How can a nanobody grip a surface where greasy side chains lie among charged ones and exposed backbone? It has to cover the nonpolar patches while giving the polar groups partners to replace the water they lose. That is the problem posed by this site on 2,3-dihydroxy-2,3-dihydro-phenylpropionate dehydrogenase from Enterobacteriaceae. Every structure and binding outcome here is computed, not measured.

Target sequence: MSDLHNESIFITGGGSGLGLALVERFIEEGAQVATLELSAAKVASLRQRFGEHILAVEGNVTCYADYQRAVDQILTRSGKLDCFIGNAGIWDHNASLVNTPAERLETGFHELFNVNVLGYLLGAKACAPALIASEGSMIFTLSMADISSSTLTGA

Starting nanobody: QVQLQESGGGLVQAGESLRLSCAASGGTSSILNMGWFRQAPGKEREFVASISWSSGRSYAMDFVKGRFTISRDNSKNTLYLQMNSLKPEDTAVYYCAAVRKNPPNTWYDLWGYWGQGTQVTVSS

Backbone model:
Amino acid sequence: MSDLHNESIFITGGGSGLGLALVERFIEEGAQVATLELSAAKVASLRQRFGEHILAVEGNVTCYADYQRAVDQILTRSGKLDCFIGNAGIWDHNASLVNTPAERLETGFHELFNVNVLGYLLGAKACAPALIASEGSMIFTLSMADISSSTLTGA
Amino acid sequence: QVQLQESGGGLVQAGESLRLSCAASGGTSSILNMGWFRQAPGKEREFVASISWSSGRSYAMDFVKGRFTISRDNSKNTLYLQMNSLKPEDTAVYYCAAVRKNPPNTWYDLWGYWGQGTQVTVSS
């Protein structure tokens, strides 16, 4: 069995979907898990569910200062960061191409770009000094599941 | 049971240097990382810098980067903080601390070992 007791893991978007599943599993494996989550309700839910096992930080993945604040809290509590997982995104815009008005496609692209691409870049930049110090790693999730699911369900 | 003892604090003038030491004893094989914190009067304790005990790689917070250097000497089980270009805002009690290996998976016990602190006072 893998043992992550000495691992400090920071994942964005840990309040739902794949992010929540990862949070659950890493806590089960003994890791020190932190997350940056936009929704105050999801932050409250994470704290209620996981208590002292989660460091849930409310913040926006398109805001560099929010990443810095999260990393500072992690380092204050553990002295290191071993893994950053860029996971937050607007993947739950569960729209099919057929059902999306043309005027919303441009707006939707900019929202995706700001959250997914900029968010991953800002997270990587904020975490890099600590990850270099720990010889840690970065993981970025890419999901086509919402696109495939929308096609299958006809939403 | 790990014990940590700081030394090297004192009164200095702005712009001068100090070197803090922290001797670790009593089962140091249970240490993952070591670090320095500081607490100014009326302020919360704040993290300054850390070093991996096994690899020697280190991280320092931006407010001291370039001025403070954390290091360790494994043969003496001693942690150091070299503080250069000291400013009055660096005045604080400095604490040595260590992160235990295989902690409970909560965020409250990670820094499981603490020294008693050493006073650094920087006058203008």

Numbering runs sequentially along each chain, not by an antibody scheme. All changes are in the binder's loops (CDRs), and each variant is built on and compared with the best design so far, initially the starting nanobody.

## Variant 1

Q: With Leu32 to Phe in CDR1 and Ser58 to Tyr in CDR2, how would the binder fare?

A: Far worse, by prediction, with no reliable pose. Leu32 lay against target Asn6 and Lys80, while Ser58 grazed target Ala133. Either new ring might crowd the interface.

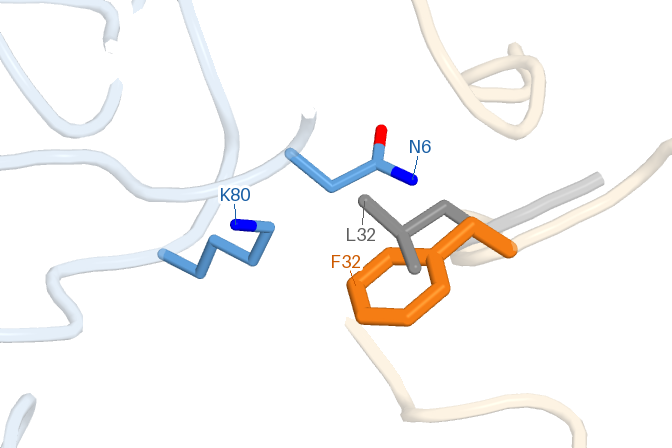
Leu32 to Phe beside target Asn6 and Lys80, with the old side chain gray, the new one orange and target residues blue. Dashes in these pictures mark polar contacts in a single prediction; the text goes by what most predictions agree on, which may be fewer bonds.

## Variant 2

Q: Are Asn105 to Asp and Tyr108 to Phe, both in CDR3, bad news for binding?

A: Yes, predicted binding is far worse, and no convincing complex forms. Asn105 hydrogen-bonded to target His53 and the Ile27 backbone; Tyr108 rested on target Glu52. Each change removes a hydrogen-bond donor, which may matter here.

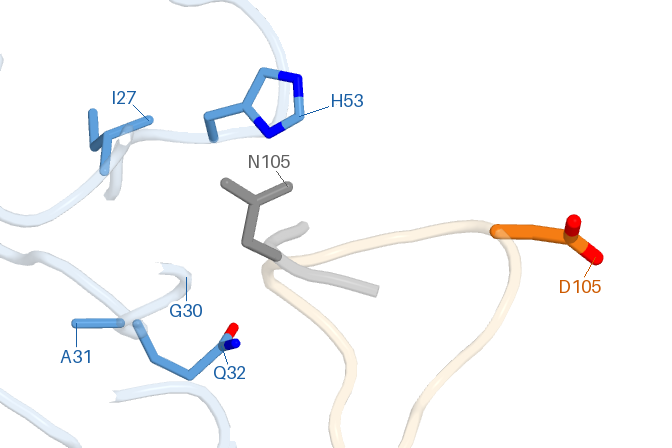
Asn105 to Asp, overlaid on the earlier pose near target Ile27, Gly30 and His53.

## Variant 3

Q: Do Pro103 to Asp and Pro104 to Ala in CDR3 enhance affinity?

A: No, predicted affinity is greatly diminished, and the pose becomes uncertain. Pro103 brushed target His5, Asn6 and Gln32, and Pro104's backbone hydrogen-bonded to that Gln32. Losing both prolines may loosen the loop.

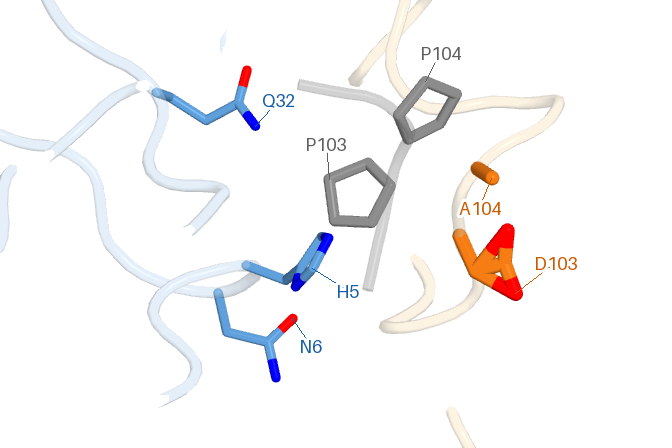
Pro103 to Asp and Pro104 to Ala, overlaid on the earlier pose near target His5, Asn6 and Gln32.

## Variant 4

Q: Does the binder gain or lose affinity with Asn105 to Leu and Trp107 to Phe in CDR3?

A: It is predicted to lose heavily, with no dependable pose. Trp107 nestled among target Val33, Ala34, Ile54, Leu55 and Ile74 and hydrogen-bonded to the Val33 backbone. Phe is smaller, and neither new side chain can hydrogen-bond, so either change could be responsible.

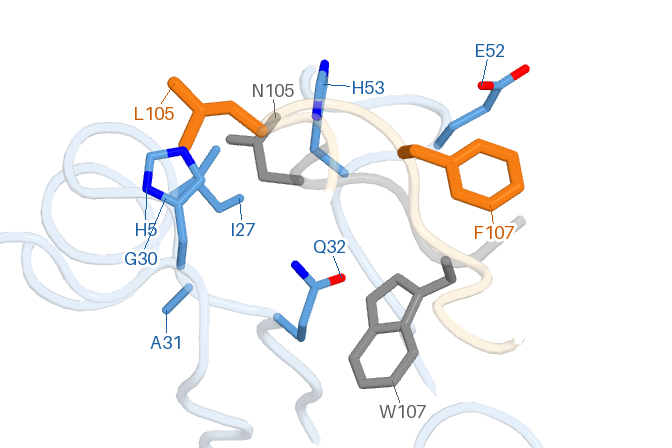
Trp107 to Phe and Asn105 to Leu, overlaid on the earlier pose near target Gln32, Glu52 and His53.

## Variant 5

Q: Up, down or flat: binding after Ser58 to Thr in CDR2 and Thr106 to Gly in CDR3?

A: Sharply down in the prediction, without a trustworthy pose. Ser58 only skimmed target Ala133, and Thr106 leaned on target Glu52. These modest contacts do not explain so large a drop.

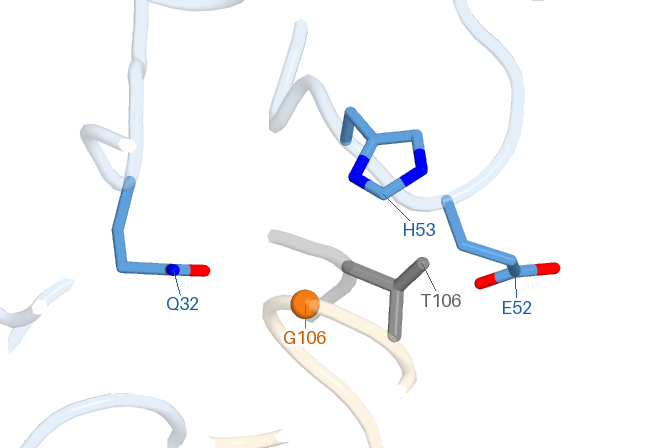
Thr106 to Gly near target Gln32, Glu52 and His53.

## Variant 6

Q: How would a binder carrying Lys101 to Leu and Tyr108 to His in CDR3 fare?

A: Far worse, as modelled, with no settled placement. Lys101 hardly reached target Asn6, and Tyr108 lay on target Glu52. The contacts leave the cause unclear.

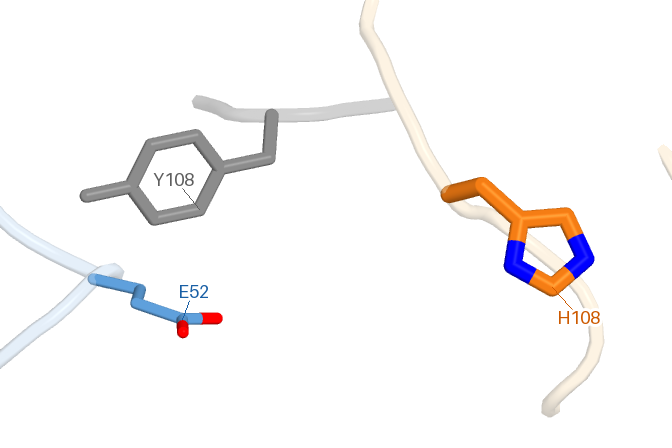
Tyr108 to His, overlaid on the earlier pose beside target Glu52.

## Variant 7

Q: Are Leu32 to Asp in CDR1 and Tyr108 to Asp in CDR3 bad news for binding?

A: No, predicted binding improves, and both changes carry forward. Where Leu32 only packed, Asp32 hydrogen-bonds to target Asn6, plausibly a better match for that polar amide. Binder Pro103 also settles against Asn6, while binder Asn102 loses its backbone bond to it. Asp108 sits near the like charge of target Glu52, so the gain may come despite that pairing.

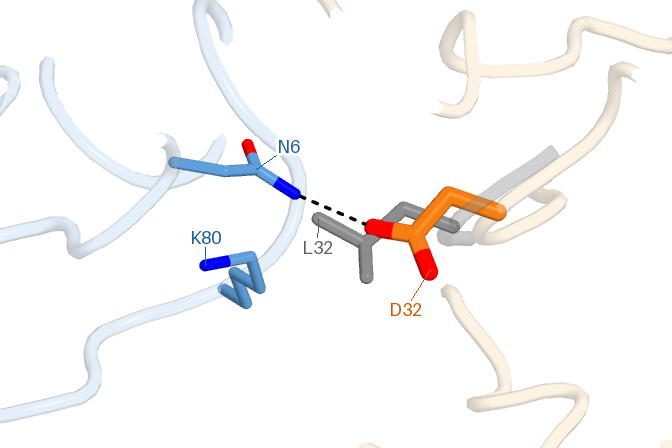
Leu32 to Asp beside target Asn6 and Lys80.

## Variant 8

Q: Do Thr106 to Gly and Asp108 to Phe in CDR3 enhance affinity?

A: No, computed affinity falls steeply, and no credible pose emerges. Thr106 packed against target Glu52 and His53, which Gly has no side chain to do. Phe removes the like charge beside Glu52, but that is evidently not enough.

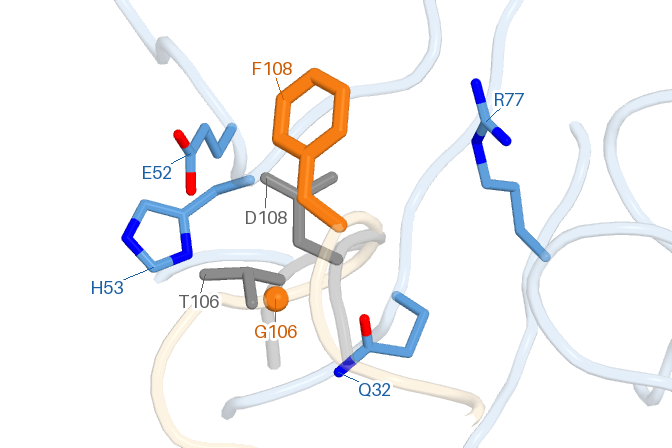
Thr106 to Gly and Asp108 to Phe near target Gln32, Glu52, His53 and Arg77.

## Variant 9

Q: Is affinity gained or lost with Asn33 to Arg in CDR1 and Val99 to Ala in CDR3?

A: Gained, by prediction, and this becomes the best design so far. Asn33 had come to merely graze target Lys80. The longer Arg hydrogen-bonds to the target's Ser78 backbone and lies along Gly79 and Lys80, perhaps outweighing repulsion from that lysine. Ala99 gives up Val's faint touch on Ser78 and might make room, though neither change is tested alone.

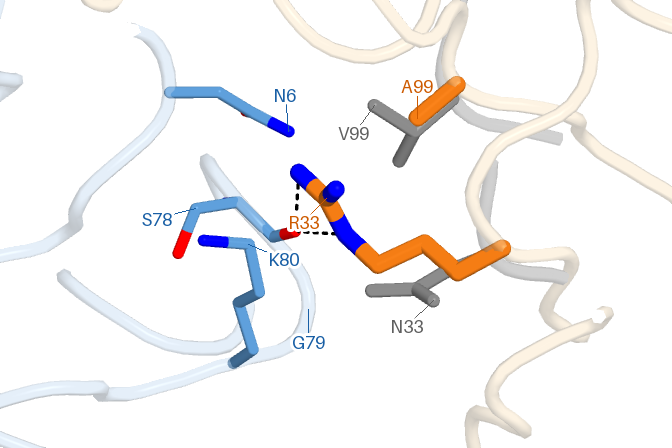
Asn33 to Arg and Val99 to Ala near target Ser78, Gly79 and Lys80.

## Variant 10

Q: Up, down or flat: binding after Asp32 to Glu in CDR1 and Ser58 to Asp in CDR2?

A: About flat in the prediction, so neither change is kept. Glu32 preserves the hydrogen bond to target Asn6, and Asp58, like Ser, only brushes target Ala133. Either acid seems to suit position 32.

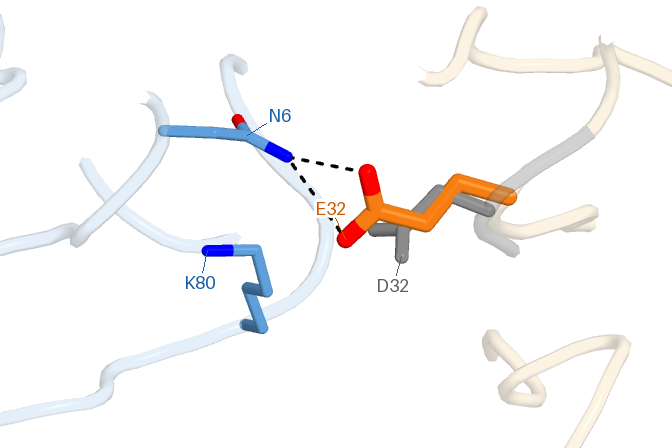
Asp32 to Glu beside target Asn6 and Lys80.

## Variant 11

Q: With Thr106 to Gly and Asp109 to Gly in CDR3, how would the binder fare?

A: Better, as modelled, and both changes are kept. Gly106 retains only light contact with target Glu52 and His53, and position 109 has no steady contact before or after. Binder Trp107 now packs on His53 too, and binder Asn105 trades its bond to the target's Ile27 backbone for one to His5. Binder Asp32 loses its bond to target Asn6, and binder Tyr59 its packing on target Ala133.

Added flexibility may let the loop reseat. Gly106 also appeared in two much poorer variants, so its effect may depend on accompanying changes.

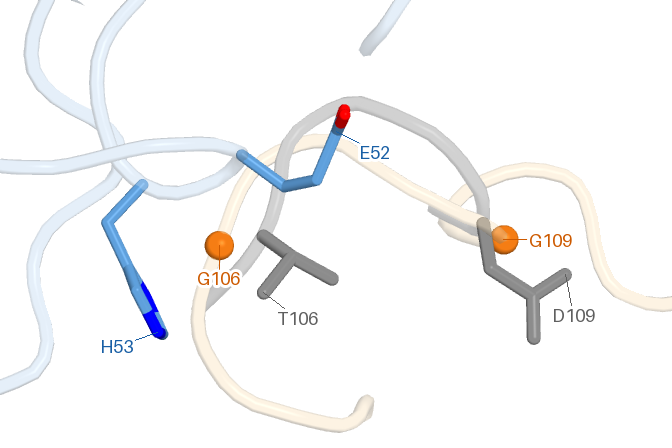
Thr106 to Gly and Asp109 to Gly near target Glu52 and His53.

## Variant 12

Q: Are Asp32 to Trp in CDR1 and Tyr59 to Phe in CDR2 bad news for binding?

A: Yes, the prediction is far worse and offers no firm pose. Asp32 lightly touched target Asn6 and Lys80, where Trp may be too bulky. Tyr59 covered target Leu75, Pro129 and Ala130; Phe keeps the ring, but the lost hydroxyl could also matter.

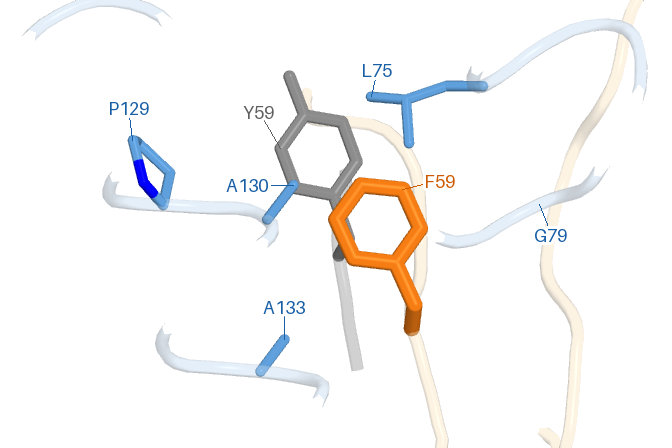
Tyr59 to Phe near target Leu75, Pro129 and Ala130.

## Variant 13

Q: Do Arg57 to Lys in CDR2 and Trp111 to Asn in CDR3 enhance affinity?

A: No, expected affinity is much diminished, with the pose unresolved. Arg57 made a salt bridge with target Glu135 and hydrogen-bonded to the Ile132 backbone. Trp111 bonded to the target's Thr76 backbone and covered Ser78 and Gly79. Lys keeps the charge but not Arg's reach and spread of donors, while Asn lacks Trp's broad face.

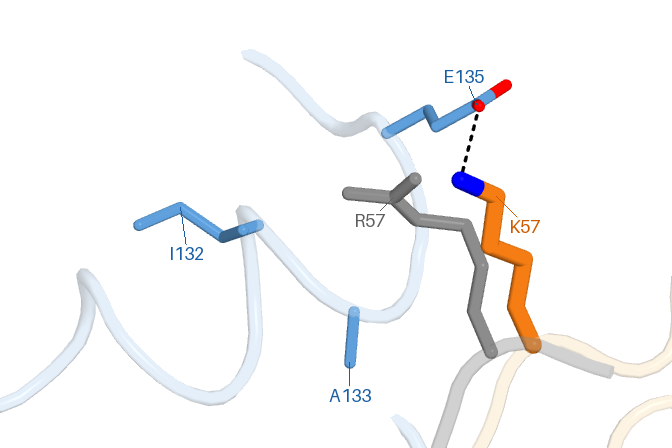
Arg57 to Lys near target Ile132, Ala133 and Glu135.

## Variant 14

Q: Does the binder gain or lose affinity with Trp107 to Ser and Asp108 to Ser in CDR3?

A: It suffers a large predicted loss. Ser107 just grazes target Gln32, abandoning Trp's hydrophobic patch and hydrogen bonds, and binder Leu110 leaves target Arg77. Ser108 packs on target Glu52 without a like charge, so the missing Trp is the likelier cause.

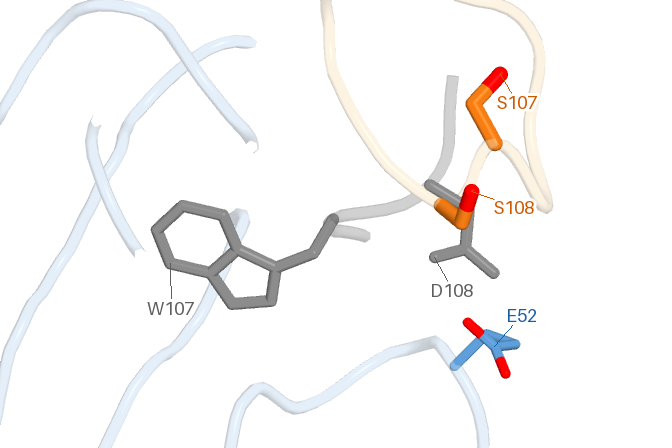
Trp107 to Ser and Asp108 to Ser near target Glu52, with the old binder overlaid on the new pose.

## Variant 15

Q: Up, down or flat: binding after Pro103 to Ser and Asn105 to Tyr in CDR3?

A: Far down, by prediction. Both original residues hydrogen-bonded to target His5, Pro103 through its backbone. Ser103 now only skims target Asn6, and Tyr105 target Glu52. Binder Asn102 also lets go of His5, suggesting that this whole stretch has shifted.

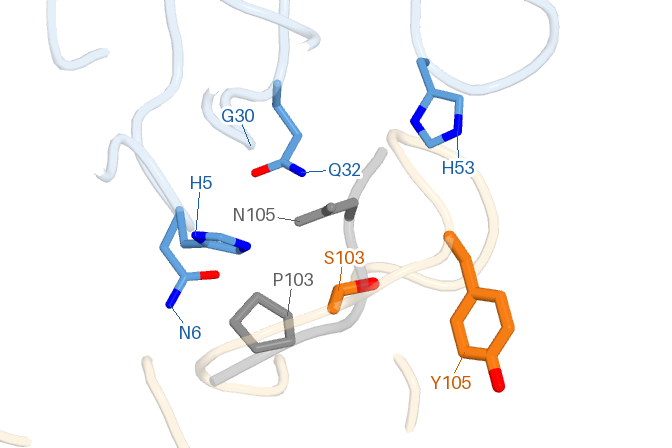
Pro103 to Ser and Asn105 to Tyr near target His5, Asn6 and His53.

## What this target wants

The best design overall is variant 11, with a confidently modelled interface and far better predicted binding than the start. It carries Leu32 to Asp, Asn33 to Arg, Val99 to Ala, Thr106 to Gly, Tyr108 to Asp and Asp109 to Gly.

Final nanobody: QVQLQESGGGLVQAGESLRLSCAASGGTSSIDRMGWFRQAPGKEREFVASISWSSGRSYAMDFVKGRFTISRDNSKNTLYLQMNSLKPEDTAVYYCAAARKNPPNGWDGLWGYWGQGTQVTVSS

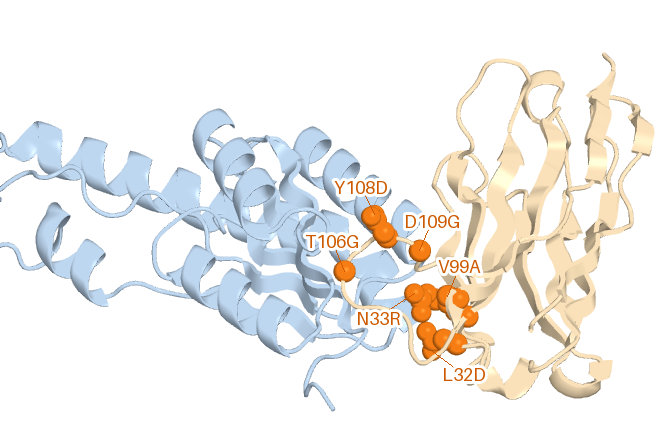
The final complex, with the target pale blue, the binder pale orange and the changed side chains as orange spheres.

The predictions favor large aromatics on the binder: Trp107 in the patch around target Val33, Ile54 and Leu55, Trp111 over target Ser78 and Gly79, and Tyr59 and framework Phe47 against target Leu75. They favor long, positive hydrogen-bond donors, with Arg33 reaching the target's Ser78 backbone and Arg57 pairing with target Glu135. In CDR3, they favor keeping Asn102, Pro103 and Asn105 bonded to target His5, with glycines at 106 and 109 together. Acids are accommodated at binder positions 32 and 108.

They argue against shrinking either tryptophan, replacing Pro103 or Asn105, or putting an aromatic at 32. Because changes always came in pairs, these preferences for individual positions remain inferences.